# Substitutions in a nanobody against a MORN repeat variant

The target was a bacterial MORN repeat variant.

Target sequence: MSPEPIPSSAAPDGAPVASPVSSPVSRVDHYANGQTKASGSTLDGELHGEWEWFRTDGTLMRTGEFDRGRQIGVWRTWARDGSLVKETLFH

Starting nanobody (VHH), numbered sequentially along the chain: EVQLVESGGGVVQPGGSLRLSCAASGFTFTIYLMYWYRQAAGIERELIATITPLGIAKYVDSVKGRFTISRDNSENTMYLQMNSLRAEDTGLYYCARPKGRSPDELYWGQGTLVTVSS

Predicted structure:
């Protein structure tokens, strides 16, 4: 399993309209069946702050942080039993 | 076995506050999305708040700014702080956890009754 993000829904659709917005906006992405796939925020249309990715059974799969679209900090992959499988440090 | 036990319900006047708790056992609490639902008489259960393992909360509009969901992963407990309660907040409050791959498949607690009356 890769420690790197699996950003199947990471990139924003369409062009962001950034001016004059400067506050993070909450974002939740869903699987086709409606269950939560990923949760976090965007800033000016770009992924920002802490993000979490989930399996279809609602268990946490991956965590990581973006700084306006760039991966930063510690990214972790989690097993279904909650144990740490892998971690990667960015920057 | 998965168990979810709500507590903290009661009778309160409009504008009052209550704090609900959901004690979890029988599963690895720290990695699950957790939910609060409520049910008024004669109505289907309504999702009102979600919280991720890292503590990222989401709310329906009717409770934003008044309710705060939180969790203590070291105590396997989820909370709902309810402020500025209104008569329409009266109902049974349930904590819930995903059970399967469908959003309709959930484990439920037994519920705790919140009554807001003047």
């Amino acid at each position: 399993m890769s420690p790197e993000p699996i950003p199947s829904s990471a990139a924003p659709d369409g062009a962001p309209v950034a001016s004059p917005v400067s506050s993070p906006v909450s974002r939740v992405d869903h699987y086709a069946n409606g269950q939560t796939k990923a949760s976090g925020s965007t800033l000016d249309g770009e992924l920002h702050g802490e993000w979490e990715w989930f399996r279809t059974d609602g268990t946490l799969m991956r965590t990581g942080e973006f700084d306006r679209g760039r991966q930063i900090g510690v990214w972790r992959t989690w097993a279904r039993d909650g144990s740490l499988v892998k971690e990667t440090l960015f920057h | 076995e998965v168990q979810l036990v709500e507590s903290g319900g009661g009778v309160v006047q409009p504008g009052g506050s209550l704090r609900l708790s959901c004690a979890a056992s029988g599963f690895t609490f720290t990695i699950y999305l957790m939910y609060w639902y409520r049910q008024a008489a004669g109505i289907e259960r309504e999702l009102i708040a979600t919280i991720t393992p890292l503590g990222i909360a989401k709310y329906v509009d009717s409770v934003k700014g008044r309710f705060t969901i939180s969790r203590d992963n070291s105590e396997n407990t989820m909370y709902l702080q309810m402020n500025s309660l209104r008569a329409e907040d009266t109902g049974l409050y349930y904590c819930a956890r995903p059970k399967g791959r469908s959003p309709d498949e959930l484990y439920w607690g037994q519920g705790t009754l919140v009554t807001v009356s003047s």

All structures and binding changes were computational predictions, not measurements.

## 1. R101->D and S102->N

With R101->D and S102->N in CDR3, the predicted association with the target seemed to improve. The starting design had no reliable placement, whereas this candidate docked. Binder D101 hydrogen-bonded to target T56 and the D57 backbone, and its own backbone bonded to target N33 and Q35. Binder N102 only grazed target Q35. Aspartate, a short hydrogen-bond acceptor, plausibly suited this polar patch, but neither substitution was tested alone. The candidate became the incumbent.

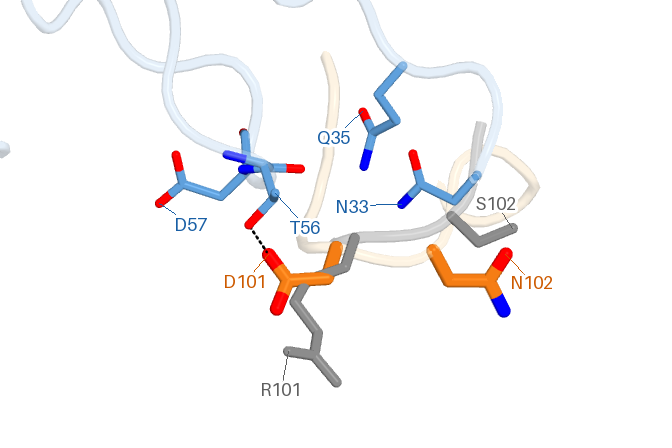
R101->D and S102->N near target N33, Q35, T56 and D57, with old side chains gray, new ones orange and target residues blue. In every panel, a dashed line is a polar contact in that particular model; the description keeps to bonds found in a majority of the models.

## 2. P103->T

Variant P103->T, in CDR3, was modelled as a severely compromised binder. The proline had rested against target N33 and Q35, and with threonine no dependable complex emerged. Proline restricts the backbone, so it may have held the loop in shape. The incumbent stayed.

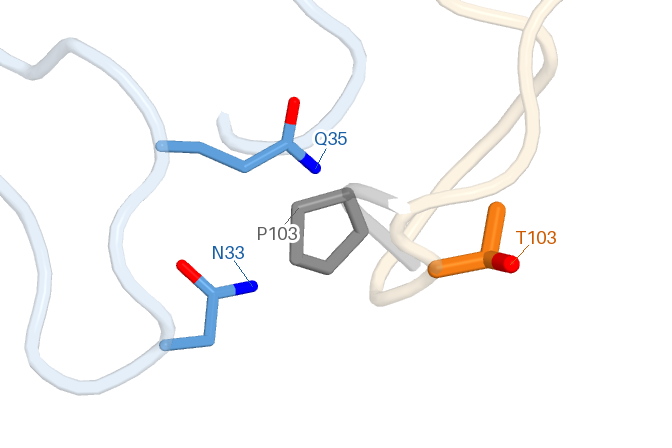
P103->T, overlaid on the incumbent's pose, beside target N33 and Q35.

## 3. T52->K

Predicted affinity for T52->K, in CDR2, fell far below the incumbent's. Threonine had hydrogen-bonded to target E52 and nestled against E52 and F54. Lysine might have paired with the glutamate, yet the candidate could not be placed reliably, suggesting that the site had little room for a long side chain. T52 was kept.

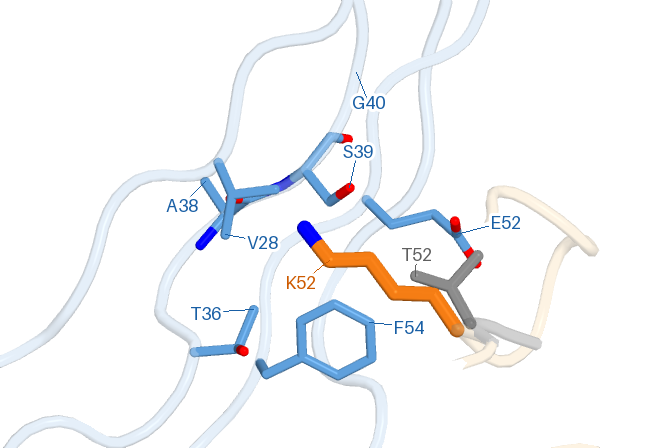
T52->K, overlaid on the incumbent's pose, among target residues including S39, E52 and F54.

## 4. I31->L and L54->D

With I31->L in CDR1 and L54->D in CDR2, the computed association seemed to deteriorate, and the docking became uncertain. Binder I31 had lain against target T59, L60, R80 and G82, while binder L54 had contacted target E52 and T63. Leucine's different branching may have fitted poorly, or aspartate may have repelled target E52. The effects could not be separated, and both substitutions were dropped.

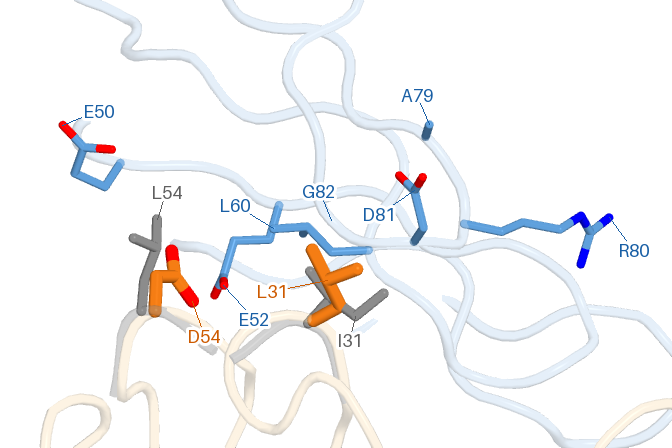
I31->L and L54->D, overlaid on the incumbent's pose, near target E50, E52, L60 and A79 to G82.

## 5. P98->H

Variant P98->H, in CDR3, behaved as an improved binder in the prediction. Proline had touched only target G58. Histidine kept that contact, extended to target Q35 and D57, and hydrogen-bonded to Q35. Its larger, polar ring apparently reached surface that proline could not. This candidate became the incumbent.

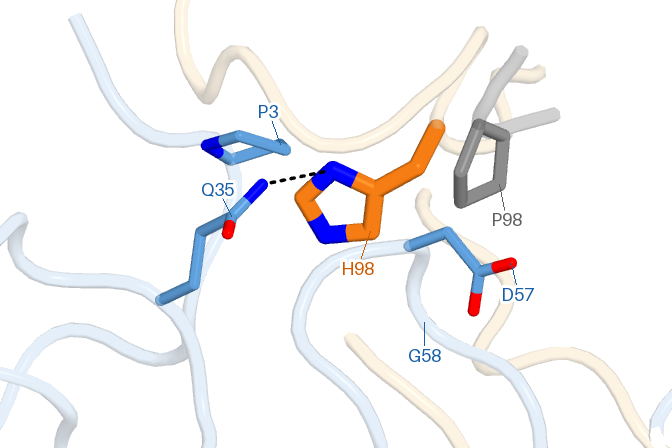
P98->H with target P3, Q35, D57 and G58.

## 6. L106->F

Predicted affinity for L106->F, in CDR3, was essentially unaltered. Neither side chain engaged the target consistently. Elsewhere, binder L54 gained contact with target T63 and the binder's G100 backbone bonded to target Q35, while binder H98 lost contact with target D57. These shifts brought no net advantage, so L106 remained.

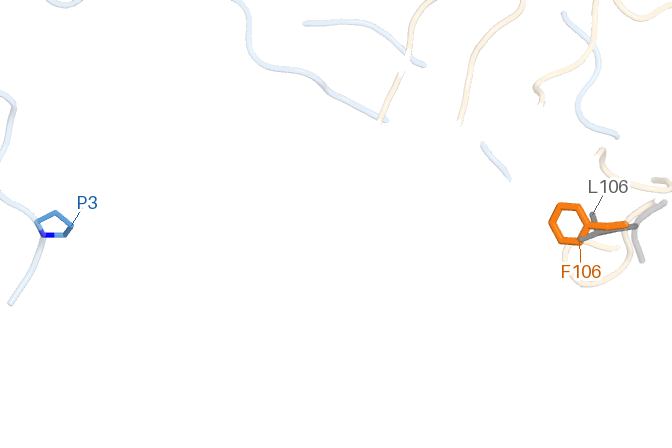
L106->F with target P3.

## 7. I31->T

With I31->T in CDR1, the modelled association seemed to deteriorate sharply. Besides its side-chain packing, isoleucine had made a backbone-to-backbone hydrogen bond with target L60. The candidate had no trustworthy placement. Threonine branches like isoleucine but is smaller and polar, which suggested that nonpolar bulk mattered here. The incumbent stood.

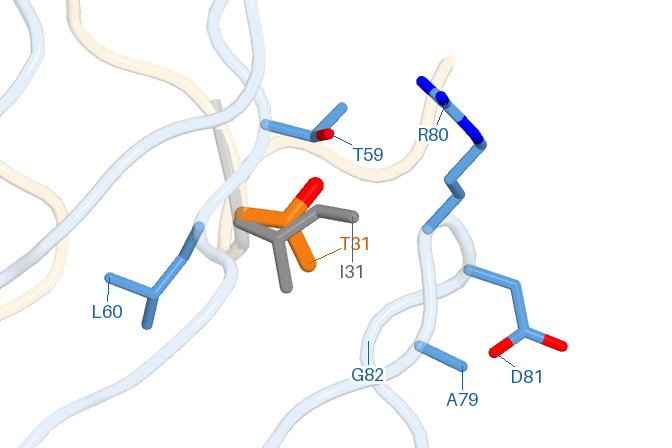
I31->T beside target T59, L60 and A79 to G82.

## 8. Y35->R

Variant Y35->R, in CDR1, was predicted to be a far weaker binder. Tyrosine had made no lasting target contact, so lost contacts did not explain why the docking became unreliable. Its ring may have supported the nanobody's own loops. The substitution was discarded.

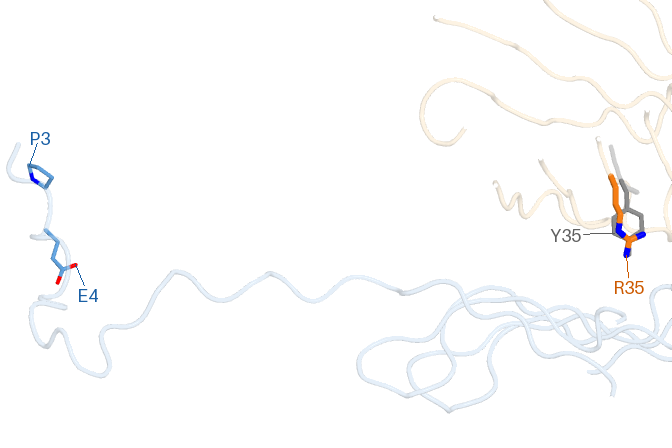
Y35->R with target P3 and E4.

## 9. I31->D

Computed affinity for I31->D, in CDR1, was severely compromised. Isoleucine's fit against target T59, L60, R80 and G82 gave way to an unresolved binding mode. Burying a carboxylate is costly, and the result again pointed to a need for nonpolar packing. I31 was retained.

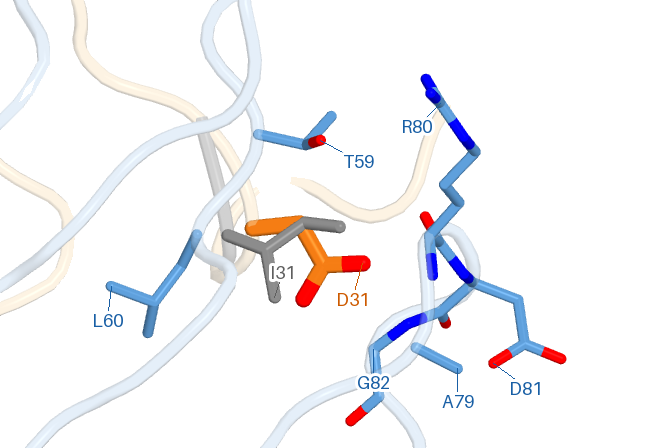
I31->D, overlaid on the incumbent's pose, beside target T59, L60 and A79 to G82.

## 10. P103->Y

With P103->Y in CDR3, the predicted association seemed to deteriorate greatly. Tyrosine still lay against target N33 and Q35, as proline had, so the contacts left the loss unexplained. Together with the threonine result, it hinted that proline's backbone constraint was important. The incumbent was unchanged.

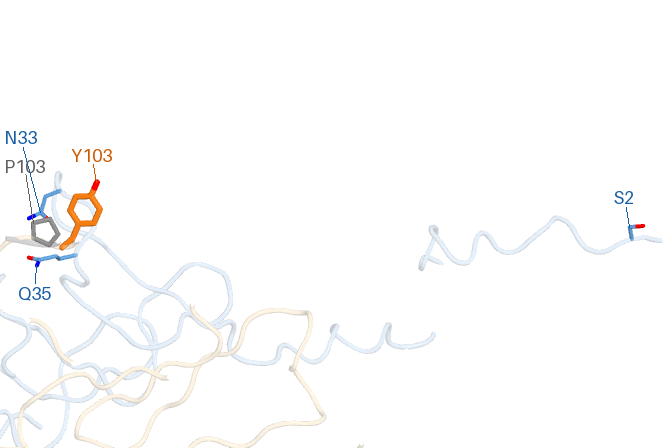
P103->Y with target S2, N33 and Q35.

## 11. Y35->Q and P53->G

The variant combining Y35->Q in CDR1 and P53->G in CDR2 was modelled as a much poorer binder, with no convincing docking. Binder P53 had sat against the hydrophobic target residues F54 and L60, whereas binder Y35 had no stable target partner. Glycine probably removed that packing and loosened the loop, although losing tyrosine could also have been responsible. Neither was carried forward.

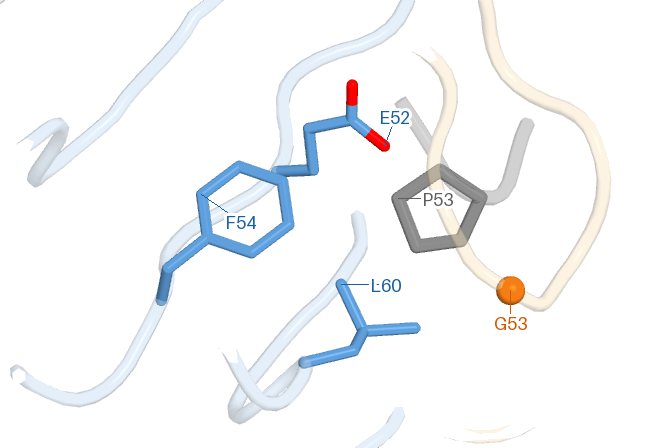
P53->G with target E52, F54 and L60.

## 12. Y32->P

Expected affinity for Y32->P, in CDR1, was compromised. Tyrosine had leaned on target T59, but proline only brushed G58 and T59. The nanobody shifted, and its D101 lost packing against target T56. Losing the aromatic ring, perhaps along with a backbone distortion, seemed to affect contacts beyond CDR1. Y32 stayed.

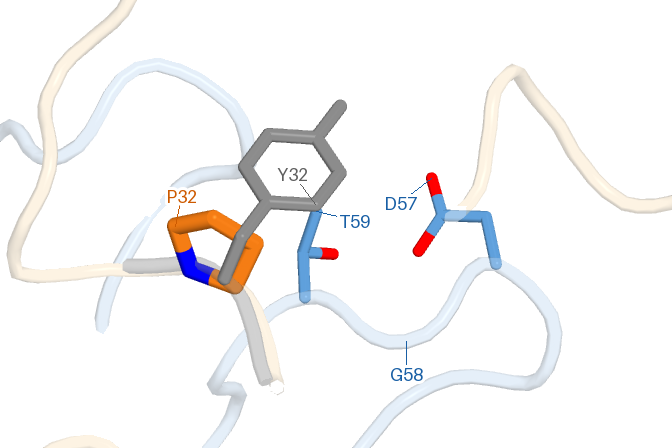
Y32->P with target D57, G58 and T59.

## 13. T28->S and Y35->K

With T28->S and Y35->K, both in CDR1, the computed association seemed to deteriorate steeply, leaving no credible placement. Binder T28 had only skimmed target D81 and G82, so direct contacts explained little. The earlier losses involving binder Y35 made lysine the likelier cause, though this pair did not isolate it. Both were dropped.

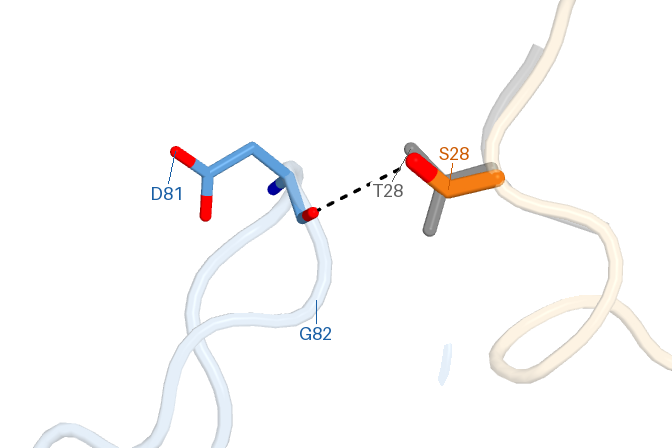
T28->S with target D81 and G82.

## 14. Y32->K and L106->M

The variant with Y32->K in CDR1 and L106->M in CDR3 was predicted to bind far more weakly, and its orientation was uncertain. Binder Y32 had contacted target T59, while binder position 106 lacked a regular partner and had tolerated phenylalanine. Suspicion therefore fell on losing the tyrosine, without proof. The incumbent remained.

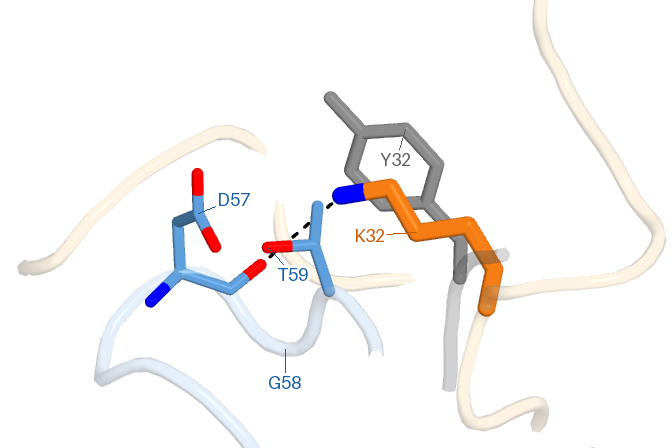
Y32->K with target D57, G58 and T59.

## 15. I31->T and L106->I

Modelled affinity for I31->T in CDR1 with L106->I in CDR3 was heavily compromised, and no reliable complex formed. I31->T alone had already caused a large loss, presumably by weakening the packing around target L60. Any effect of replacing binder L106, which had no persistent contact, was masked. Neither was kept.

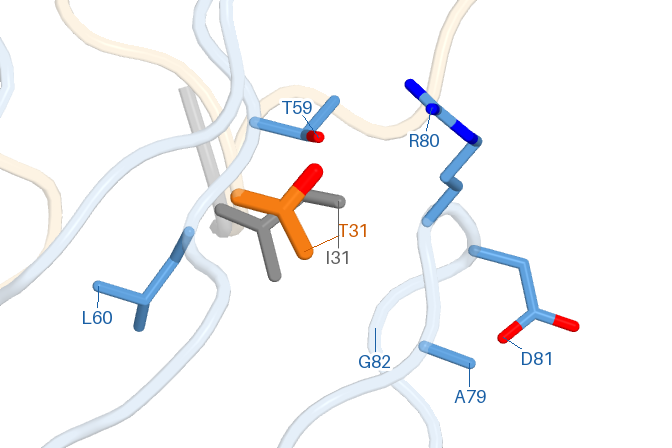
I31->T with target T59, L60 and A79 to G82.

## 16. I56->R

With I56->R in CDR2, the predicted association seemed to improve greatly. Isoleucine had scarcely reached target S39 and E52. Arginine lay along target S39 and G40 and hydrogen-bonded to S39, S41 and the G40 backbone. Its long side chain, tipped with hydrogen-bond donors, appeared well matched to the oxygen atoms of this strand. The candidate became the incumbent.

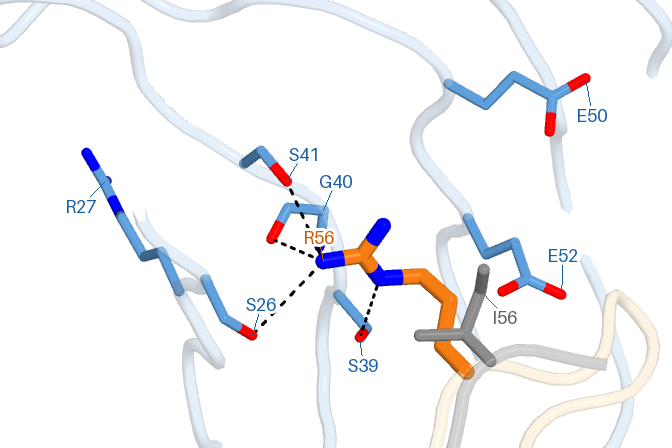
I56->R among target residues including S39, G40, S41 and E52.

## 17. R56->L

Variant R56->L, in CDR2, was computed to be a far weaker binder than the incumbent. Arginine's hydrogen bonds vanished, and leucine made only glancing contact with target S39, G40, E50 and E52. Binder L33 also lost its packing against target G58. Like isoleucine, leucine apparently lacked the reach and donors for this site. R56 was retained.

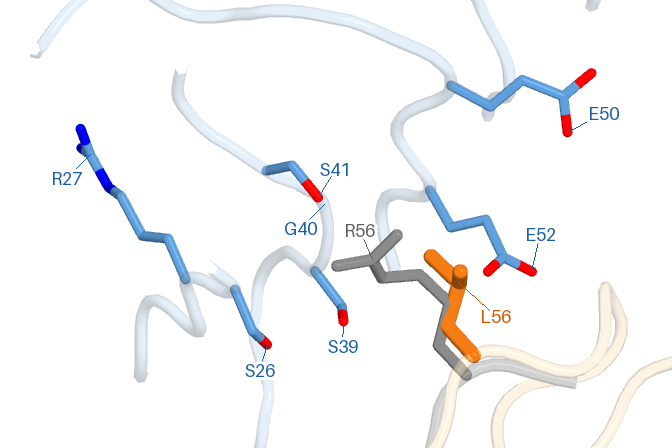
R56->L among target residues including S39, G40, S41, E50 and E52.

## The final design and what the predictions favored

Candidate 16 was the best overall. It carried I56->R, P98->H, R101->D and S102->N, had a confidently modelled interface, and was predicted to bind far better than the start.

Final sequence: EVQLVESGGGVVQPGGSLRLSCAASGFTFTIYLMYWYRQAAGIERELIATITPLGRAKYVDSVKGRFTISRDNSENTMYLQMNSLRAEDTGLYYCARHKGDNPDELYWGQGTLVTVSS

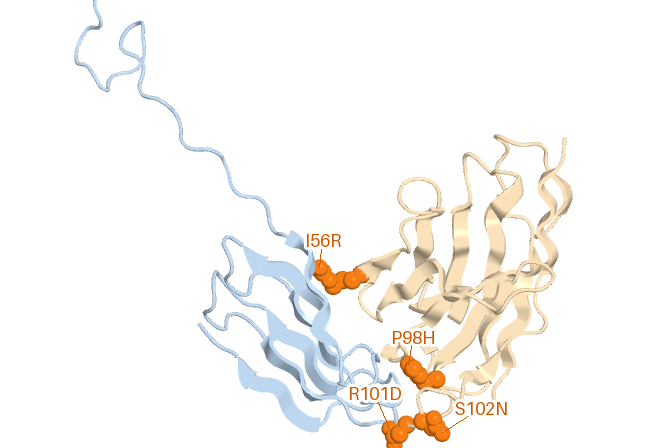
The final complex, with the target pale blue, the binder pale orange and the side chains that differ from the start as orange spheres.

In CDR1, the predictions favored nonpolar isoleucine at 31, against target L60 and its neighbors, and aromatic tyrosine at 32, against target T59. Binder L33, never varied, contacted target T36 and F54 and paired backbones with G58.

In CDR2, they favored a small hydrogen-bonding threonine at 52 for target E52 and a long donor, arginine, at 56 for target S39 to S41. Binder P53 and L54 added packing, though each was changed only alongside another residue.

In CDR3, they favored histidine at 98, aspartate at 101 (introduced with N102) and rigid proline at 103, facing the target loops around Q35 and D57. In the final model, binder H98 kept its packing but not its hydrogen bond, and binder D101 kept its bonds to target T56 and the D57 backbone despite D57's like charge.

The predictions argued against polar or charged side chains at binder position 31, proline at 32, lysine at 52, aliphatic residues at 56, and replacing P103. They also favored keeping binder Y35: it made no sustained target contact, yet every candidate lacking it fared far worse.